# Minibinder variants against a DUF4890 domain-containing protein

The target is a DUF4890 domain-containing protein from Chitinophagaceae.

Target sequence: MKKLLVLVAIFTTVLMSNANAQGGNFGDPAAMKARYLERTKPALIEKTKLSPELADKVLEISWEAQSKLRGPGMRDMSADERKKKQDEATTEATAKYKAIPLTADQIKAVNDFFEEQRQLRQQRQNGN

Starting binder sequence: SYEMIVRALKKILREDPALVYDTANVFEFILVSMLRAVEKKIEEIENMPDYNARSEQMYIYYLGAREFLEDAFEKLHALRKLVNRLREEVKNE

This is the structural model for those sequences.
Amino acid sequence: MKKLLVLVAIFTTVLMSNANAQGGNFGDPAAMKARYLERTKPALIEKTKLSPELADKVLEISWEAQSKLRGPGMRDMSADERKKKQDEATTEATAKYKAIPLTADQIKAVNDFFEEQRQLRQQRQNGN
Amino acid sequence: SYEMIVRALKKILREDPALVYDTANVFEFILVSMLRAVEKKIEEIENMPDYNARSEQMYIYYLGAREFLEDAFEKLHALRKLVNRLREEVKNE
């Protein structure tokens, strides 16, 4: 009994540790962007070996690209049309990565990272 | 604090390591279940035929909830790594 309560408290504390720092309102777009940046930056750096400064620039570009994939226009698209929009967003983001500049190897690593994130999200949905 | 968490985890890992892993598994099941429910809501809103200000507020709400839950899931993964490391430390005492 006591051990389980301690474990529940530990897990809850760790899992909720950043819930209130950036505004606890899920409906706030600025808070949503802040959580995205905070969550994604360490993983991006680990996978791509980018400096923190380059990672920040990449994340701003990726956030813009993902934001274009949200909204009423996306709701009426077929799966094929959504794939085309995703590919267009990736192409546009790649041009902006070149302008930072990133090297070709860095751009590949960045695009591979975001593709992996998309596949993991899709696998979670397809698990039923 | 981190040090308090480590001390408490090591104590329980010495006495009942299965309880620690079972707790992690329950939290993971809850997080995965919540993520799937939130993704389903996002898909439902994305497929709505009549969009309005209330639908948009709901959409942004569930997108934010998804970001929160994905962060929590990554923290759970990090906590599992910590548990594994601490279990090895306890075994080597």

All structures and binding outcomes described here are computational predictions, and none has been measured.

## Binder helices 2 and 3 and the target's basic side chains

The first variant combines the binder replacements Leu35Met, Glu39Arg and Lys75Pro, and its modelled interaction is weaker than that of the starting design. It has no reliable pose. Originally, Leu35 lies against target Arg124, Glu39 forms a salt bridge with target Arg121, and Lys75 contacts target Val14. Charge reversal beside an arginine and a proline within helix 3 are both plausible causes, but their effects are not separated.

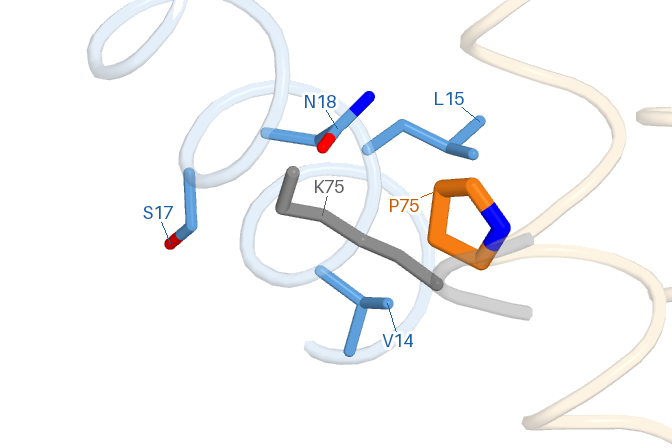
Lys75Pro near target Val14, Leu15, Ser17 and Asn18, with the old side chain gray, the new one orange and target residues blue. Here and below, any dashes link polar atoms that lie close in one sampled model; some don't hold up in repeat predictions, and the text doesn't count them.

Glu15Pro, Lys40Asn and Ala65Gln together leave the modelled interface about as good as before. Pro15, in helix 1, gives up the glutamate's salt bridge with target Lys3 and only grazes that residue. Asn40 brushes target Gln125, and Gln65 keeps the alanine's contact with target Phe26. The Lys3 bridge appears dispensable, unless other changes compensate.

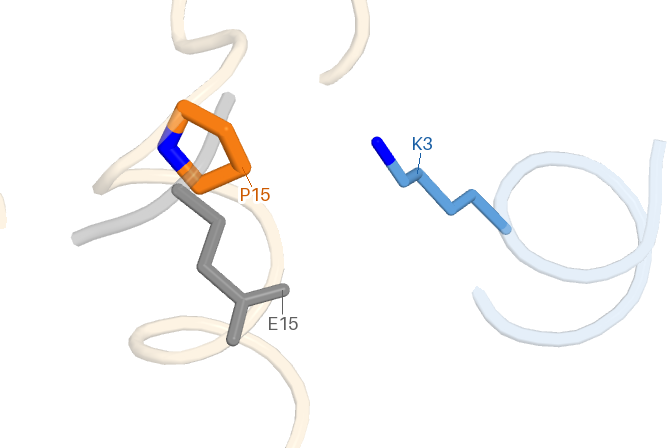
Glu15Pro beside target Lys3.

With Ile60Tyr, the modelled interaction is essentially unchanged. Ile60, in helix 3, rests on target Gly27 and Pro29, whereas the larger ring meets Pro29 and Met32. One nonpolar contact seems to substitute for another, and the starting design is retained.

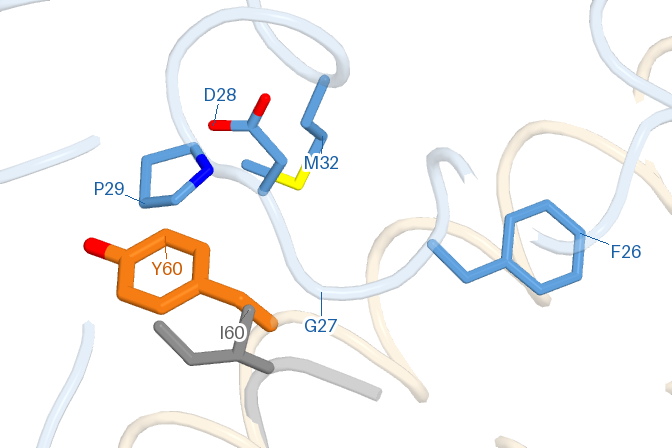
Ile60Tyr with target Phe26, Gly27, Asp28, Pro29 and Met32.

Glu74Asp, also in helix 3, strengthens the modelled interaction. The glutamate lies along target Arg39 and pairs with its charge, while the shorter aspartate bridges both Arg39 and Arg124. Binder Leu35 and Glu39 gain contacts with target Gln125, although binder Glu70 loses its bridge to Arg39. A shorter side chain may fit better between these arginines. This variant becomes the best design so far.

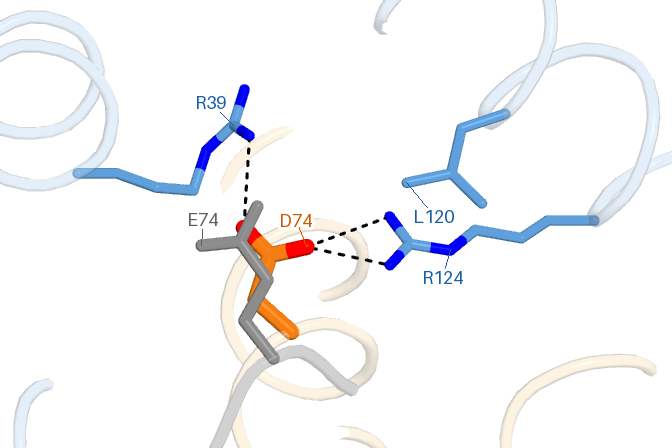
Glu74Asp with target Arg39, Leu120 and Arg124.

## The target's hydrophobic helix and arginine cluster

The modelled interface deteriorates with Phe27His. Phe27, in binder helix 2, sits against target Val8, Phe11 and Leu15, and histidine keeps Phe11 and Leu15 but loses Val8. A smaller, more polar ring is probably a poorer match for this greasy surface.

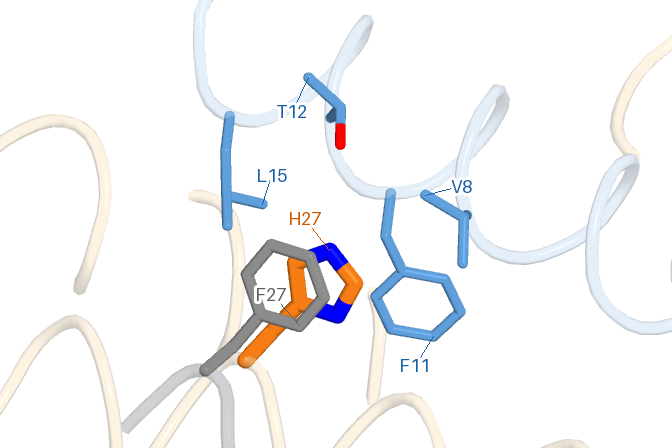
Phe27His with target Val8, Phe11, Thr12 and Leu15.

Leu35Met on its own makes no appreciable difference to the modelled interaction and is not kept. Methionine touches target Arg124 and Gln125, as leucine does, so either nonpolar side chain seems adequate. This suggests that the first variant's loss stems from its other replacements.

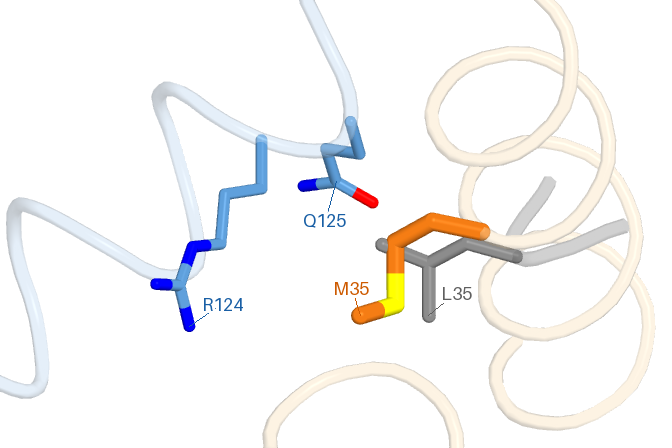
Leu35Met beside target Arg124 and Gln125.

Glu67Lys makes the modelled interaction much weaker. Glu67, in helix 3, lies against target Arg35 and Tyr36 and forms a salt bridge with Arg39. Lysine finds no stable partner, the pose shifts, and binder Tyr59 loses its hydrogen bond to the backbone of target Gly71. Repulsion from the arginines is a likely explanation.

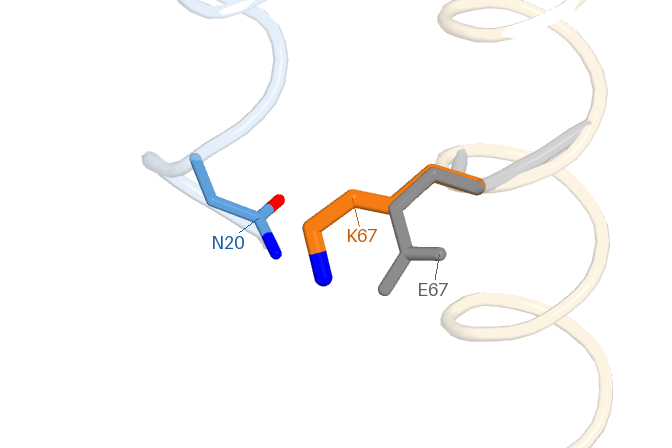
Glu67Lys with target Asn20, the old binder laid onto the new pose.

After Phe68Trp, the modelled interface is comparable to that of the best design so far. Phe68, in helix 3, contacts target Met16, Ala19 and Phe26, and tryptophan retains Met16 and Phe26. The site apparently accepts a larger aromatic ring without rewarding it.

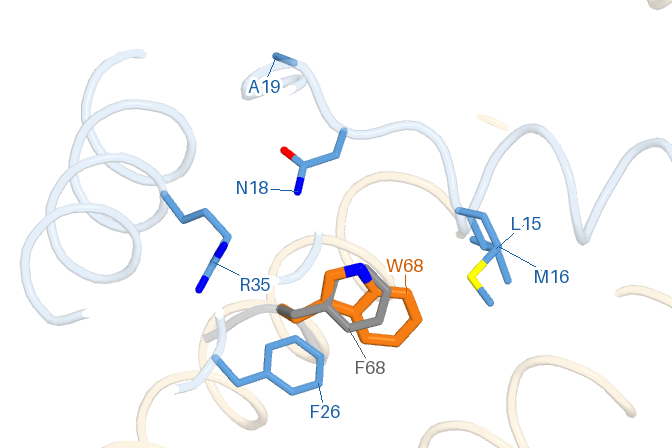
Phe68Trp with target Leu15, Met16, Asn18, Ala19, Phe26 and Arg35.

Combining Ile12Tyr, Phe27Leu and Glu70Lys causes the modelled interface to deteriorate sharply. No dependable pose emerges. Before the change, Ile12 in helix 1 meets target Lys3, Val6 and Leu7, Phe27 covers the adjoining hydrophobic patch, and Glu70 in helix 3 bridges target Arg121 and Arg124. The variant disturbs both nonpolar fit and charge pairing, so the loss cannot be assigned to one replacement.

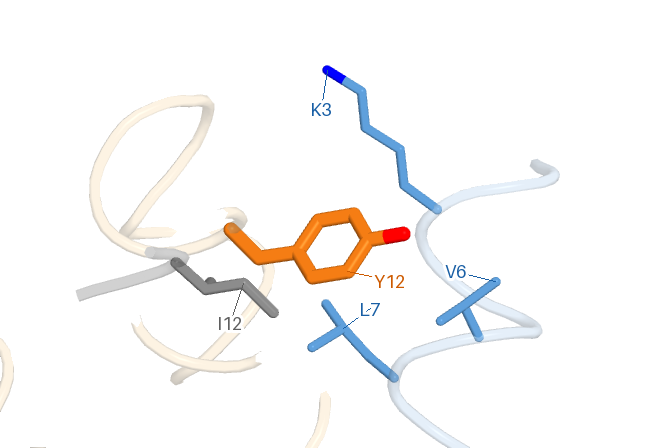
Ile12Tyr with target Lys3, Val6 and Leu7.

Tyr61Phe has no clear effect on the modelled interaction. This helix 3 ring stays against target Phe26, in a loop, but no longer reaches Gly27. The hydroxyl therefore seems to contribute little.

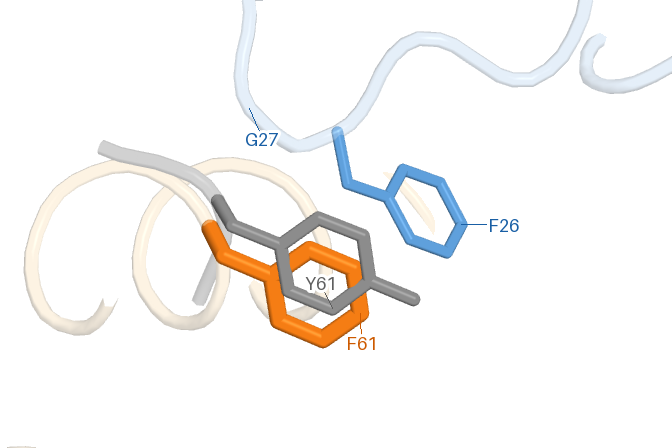
Tyr61Phe beside target Phe26 and Gly27.

When Glu70Lys is made alone, the modelled interaction gets weaker. The salt bridges to target Arg121 and Arg124 disappear. Lysine still contacts target Arg39, with a backbone hydrogen bond, but brings a positive charge close to Arg121, which probably accounts for the decline. The loss is smaller than with Ile12Tyr and Phe27Leu included, suggesting that at least one of those adds to the damage.

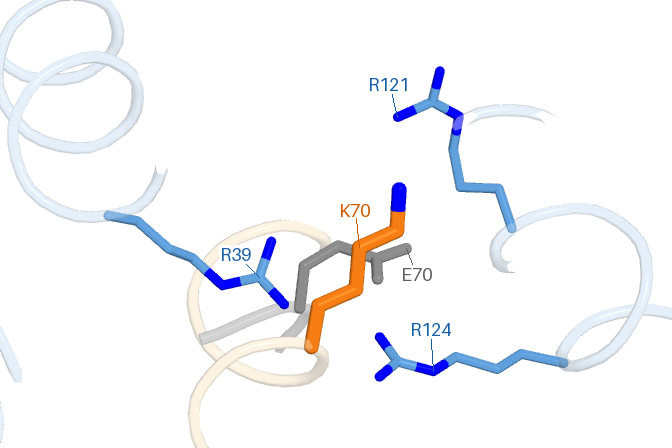
Glu70Lys among target Arg39, Arg121 and Arg124.

## The interface margins and binder helix 3

A variant carrying Glu46Asp, Tyr51Leu and Asp74Pro has a poorer modelled interface. Asp46, in helix 2, only skims target Arg75, and Leu51, in a loop, preserves the tyrosine's contact with target Pro72. Pro74 loses the aspartate's salt bridges and has no consistent partner. Proline lacks the backbone hydrogen-bond donor that a helix uses, making it a plausible but unisolated cause.

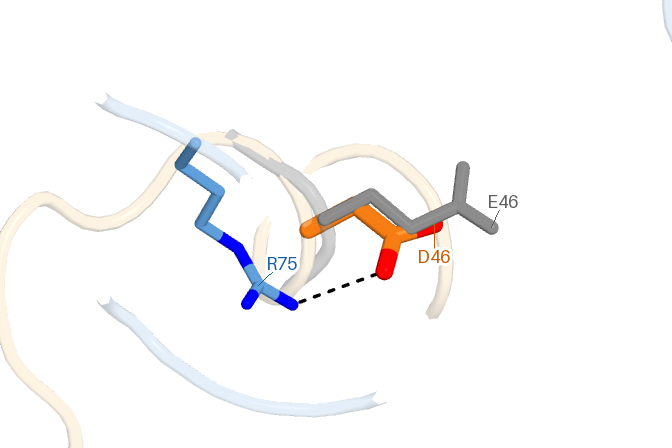
Glu46Asp near target Arg75, the old binder laid onto the new pose.

The modelled interaction holds level with Leu9Phe, in helix 1. Leucine contacts target Ile10, and phenylalanine extends to Leu7 and Phe11 as well. However, binder Ile12 loses target Val6 and binder Lys75 loses target Leu15, which may offset the added coverage.

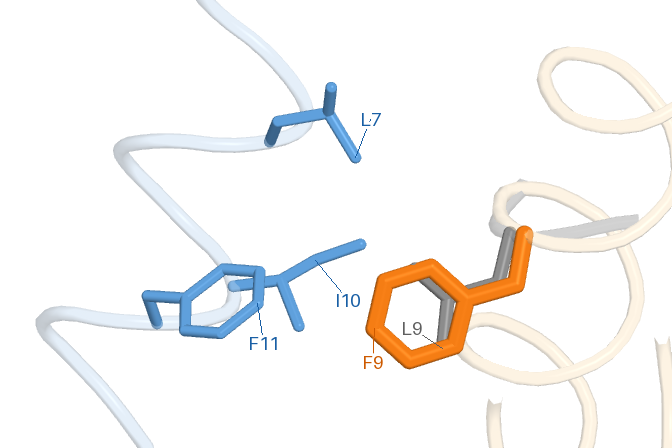
Leu9Phe with target Leu7, Ile10 and Phe11.

Asp74Val improves the modelled interface. Valine gives up the salt bridges with target Arg39 and Arg124 and makes only marginal contact with Arg39. Meanwhile, helix 2 changes partners: binder Val32 meets target Arg124, and binder Arg36 moves its hydrogen bond from the backbone of target Gln125 to that of Arg124 and reaches Gly127.

The contacts at position 74 do not themselves explain the gain. Since aspartate and valine both outperform the original glutamate, a compact side chain that preserves the helix may matter more than charge. This variant is now the best design so far.

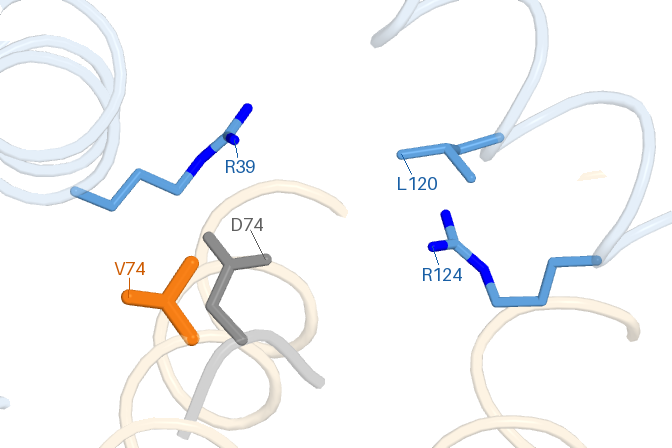
Asp74Val with target Arg39, Leu120 and Arg124.

With Phe27Met, Glu46Asp and Phe68Tyr, the modelled interaction becomes far weaker. Met27 keeps target Val8 and Phe11 but loses Leu15, and position 46 still only brushes target Arg75. Tyr68 hydrogen-bonds to the backbone of target Met16 and retains Phe26, while exchanging nonpolar contacts with Met16 and Ala19 for Asn18 and Arg35. Poorer hydrophobic fit at either phenylalanine site could be responsible, and the new hydrogen bond does not rescue the combination.

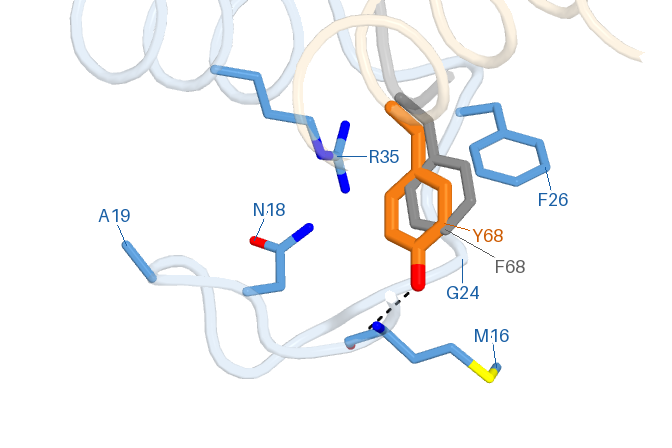
Phe68Tyr with target Met16, Asn18, Ala19, Gly24, Phe26 and Arg35.

Glu28His, in helix 2, weakens the modelled interaction. Neither side chain has a persistent target contact, although binder Arg36 returns its hydrogen bond from the backbone of target Arg124 to that of Gln125. Direct contacts offer no explanation, but removing a negative charge may be unfavorable against this arginine-rich target.

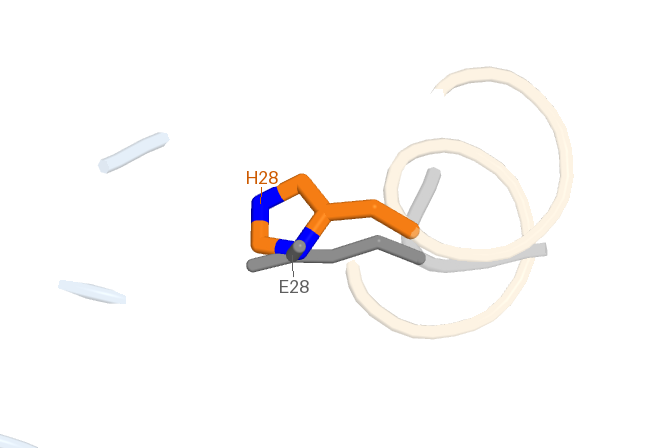
Glu28His, with no target residue close enough to be drawn.

The modelled interface improves when Leu9Ile, Ala65Lys and Asp71Ser are introduced together. Each new side chain keeps its predecessor's partner: target Ile10 for Ile9, Phe26 for Lys65 and Arg39 for Ser71. Binder Arg36 loses its contact with target Gly127. These contacts do not account for the improvement, and no single replacement can be credited. All three are carried forward into the best design so far.

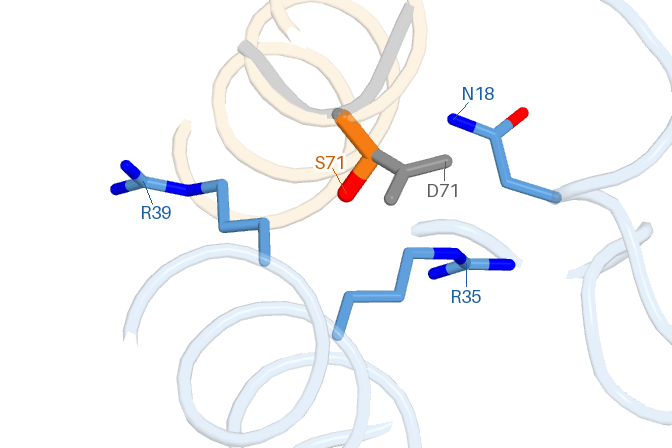
Asp71Ser with target Asn18, Arg35 and Arg39.

Glu46Gln yields a weaker modelled interaction. The glutamate lightly touches target Met74 and Arg75, and the glutamine lightly touches Arg75 and Arg82. Binder Phe73 also loses its contact with target Arg124. No salt bridge is broken at position 46, so the cost may reflect reduced longer-range attraction to the nearby arginines.

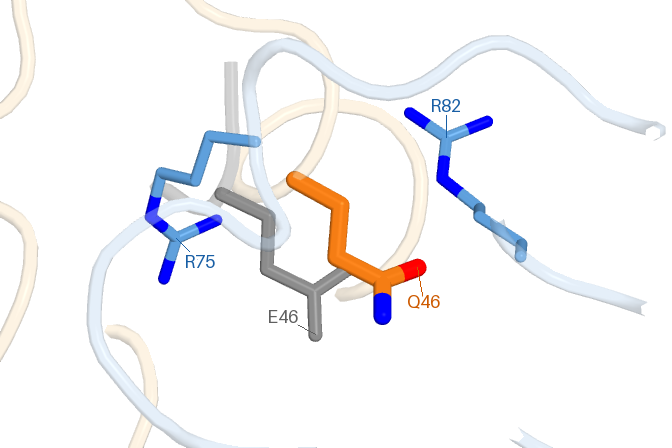
Glu46Gln near target Arg75 and Arg82.

Tyr59Glu, Gly64Val and Glu70Gly, all in helix 3, make the modelled interface deteriorate severely. The binder's placement becomes uncertain. Previously, Tyr59 rests against target Arg70, Gly64 lies just within reach of target Phe26, Met32 and Arg35, and Glu70 bridges target Arg124. Loss of the ring, crowding by valine, and loss of charge and helix stability with glycine could each contribute.

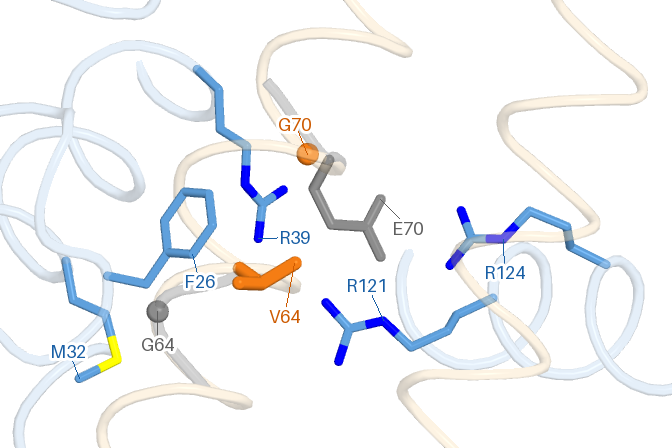
Glu70Gly and Gly64Val with target Phe26, Met32, Arg39, Arg121 and Arg124, the variant laid onto the earlier design's pose.

## The resulting design and the target's preferences

The best design overall differs from the start by Leu9Ile, Ala65Lys, Asp71Ser and Glu74Val, the last reached through aspartate. Its modelled interaction is much stronger than the starting design's, and its interface is predicted with confidence.

Final binder sequence: SYEMIVRAIKKILREDPALVYDTANVFEFILVSMLRAVEKKIEEIENMPDYNARSEQMYIYYLGKREFLESAFVKLHALRKLVNRLREEVKNE

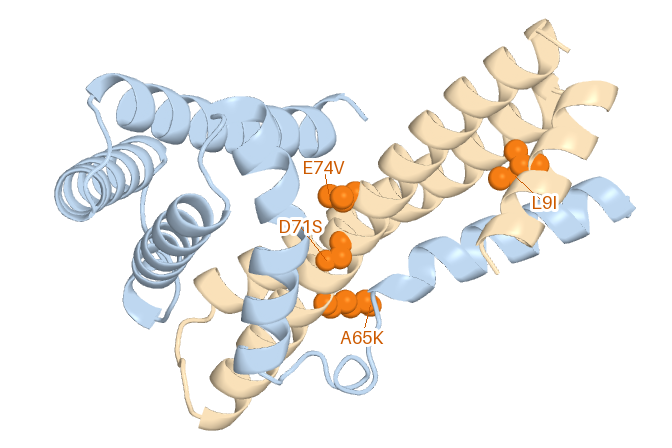
The final complex, with the target pale blue, the binder pale orange and the side chains that differ from the start as orange spheres.

The predictions favor a broad nonpolar face against the target helix that runs from Leu4 to Met16. Binder Ile5, Ile9, Ile12, Leu19, Val20, Phe27, Leu76 and Leu79 supply much of it, and phenylalanine is preferred to histidine at position 27. Near target Phe26, phenylalanine or tyrosine suits binder position 61, and phenylalanine or tryptophan suits position 68. Added bulk at positions 9, 60 and 68 brings no predicted benefit.

Against the target's arginines, the predictions favor glutamate at binder position 67, paired with Arg39, and at position 70, paired with Arg124. They also favor keeping binder Glu28 and Glu46 despite their lack of firm contacts. Not every nearby position needs an acid, since valine is the best residue tried at 74 and serine at 71 belongs to an improved combination.

The clearest replacements to avoid are lysines at positions 67 and 70. Prolines in helix 3, a larger residue at Gly64, and replacements of Ile12 or Tyr59 also warrant caution, although they appear only in combinations that weaken the modelled interaction.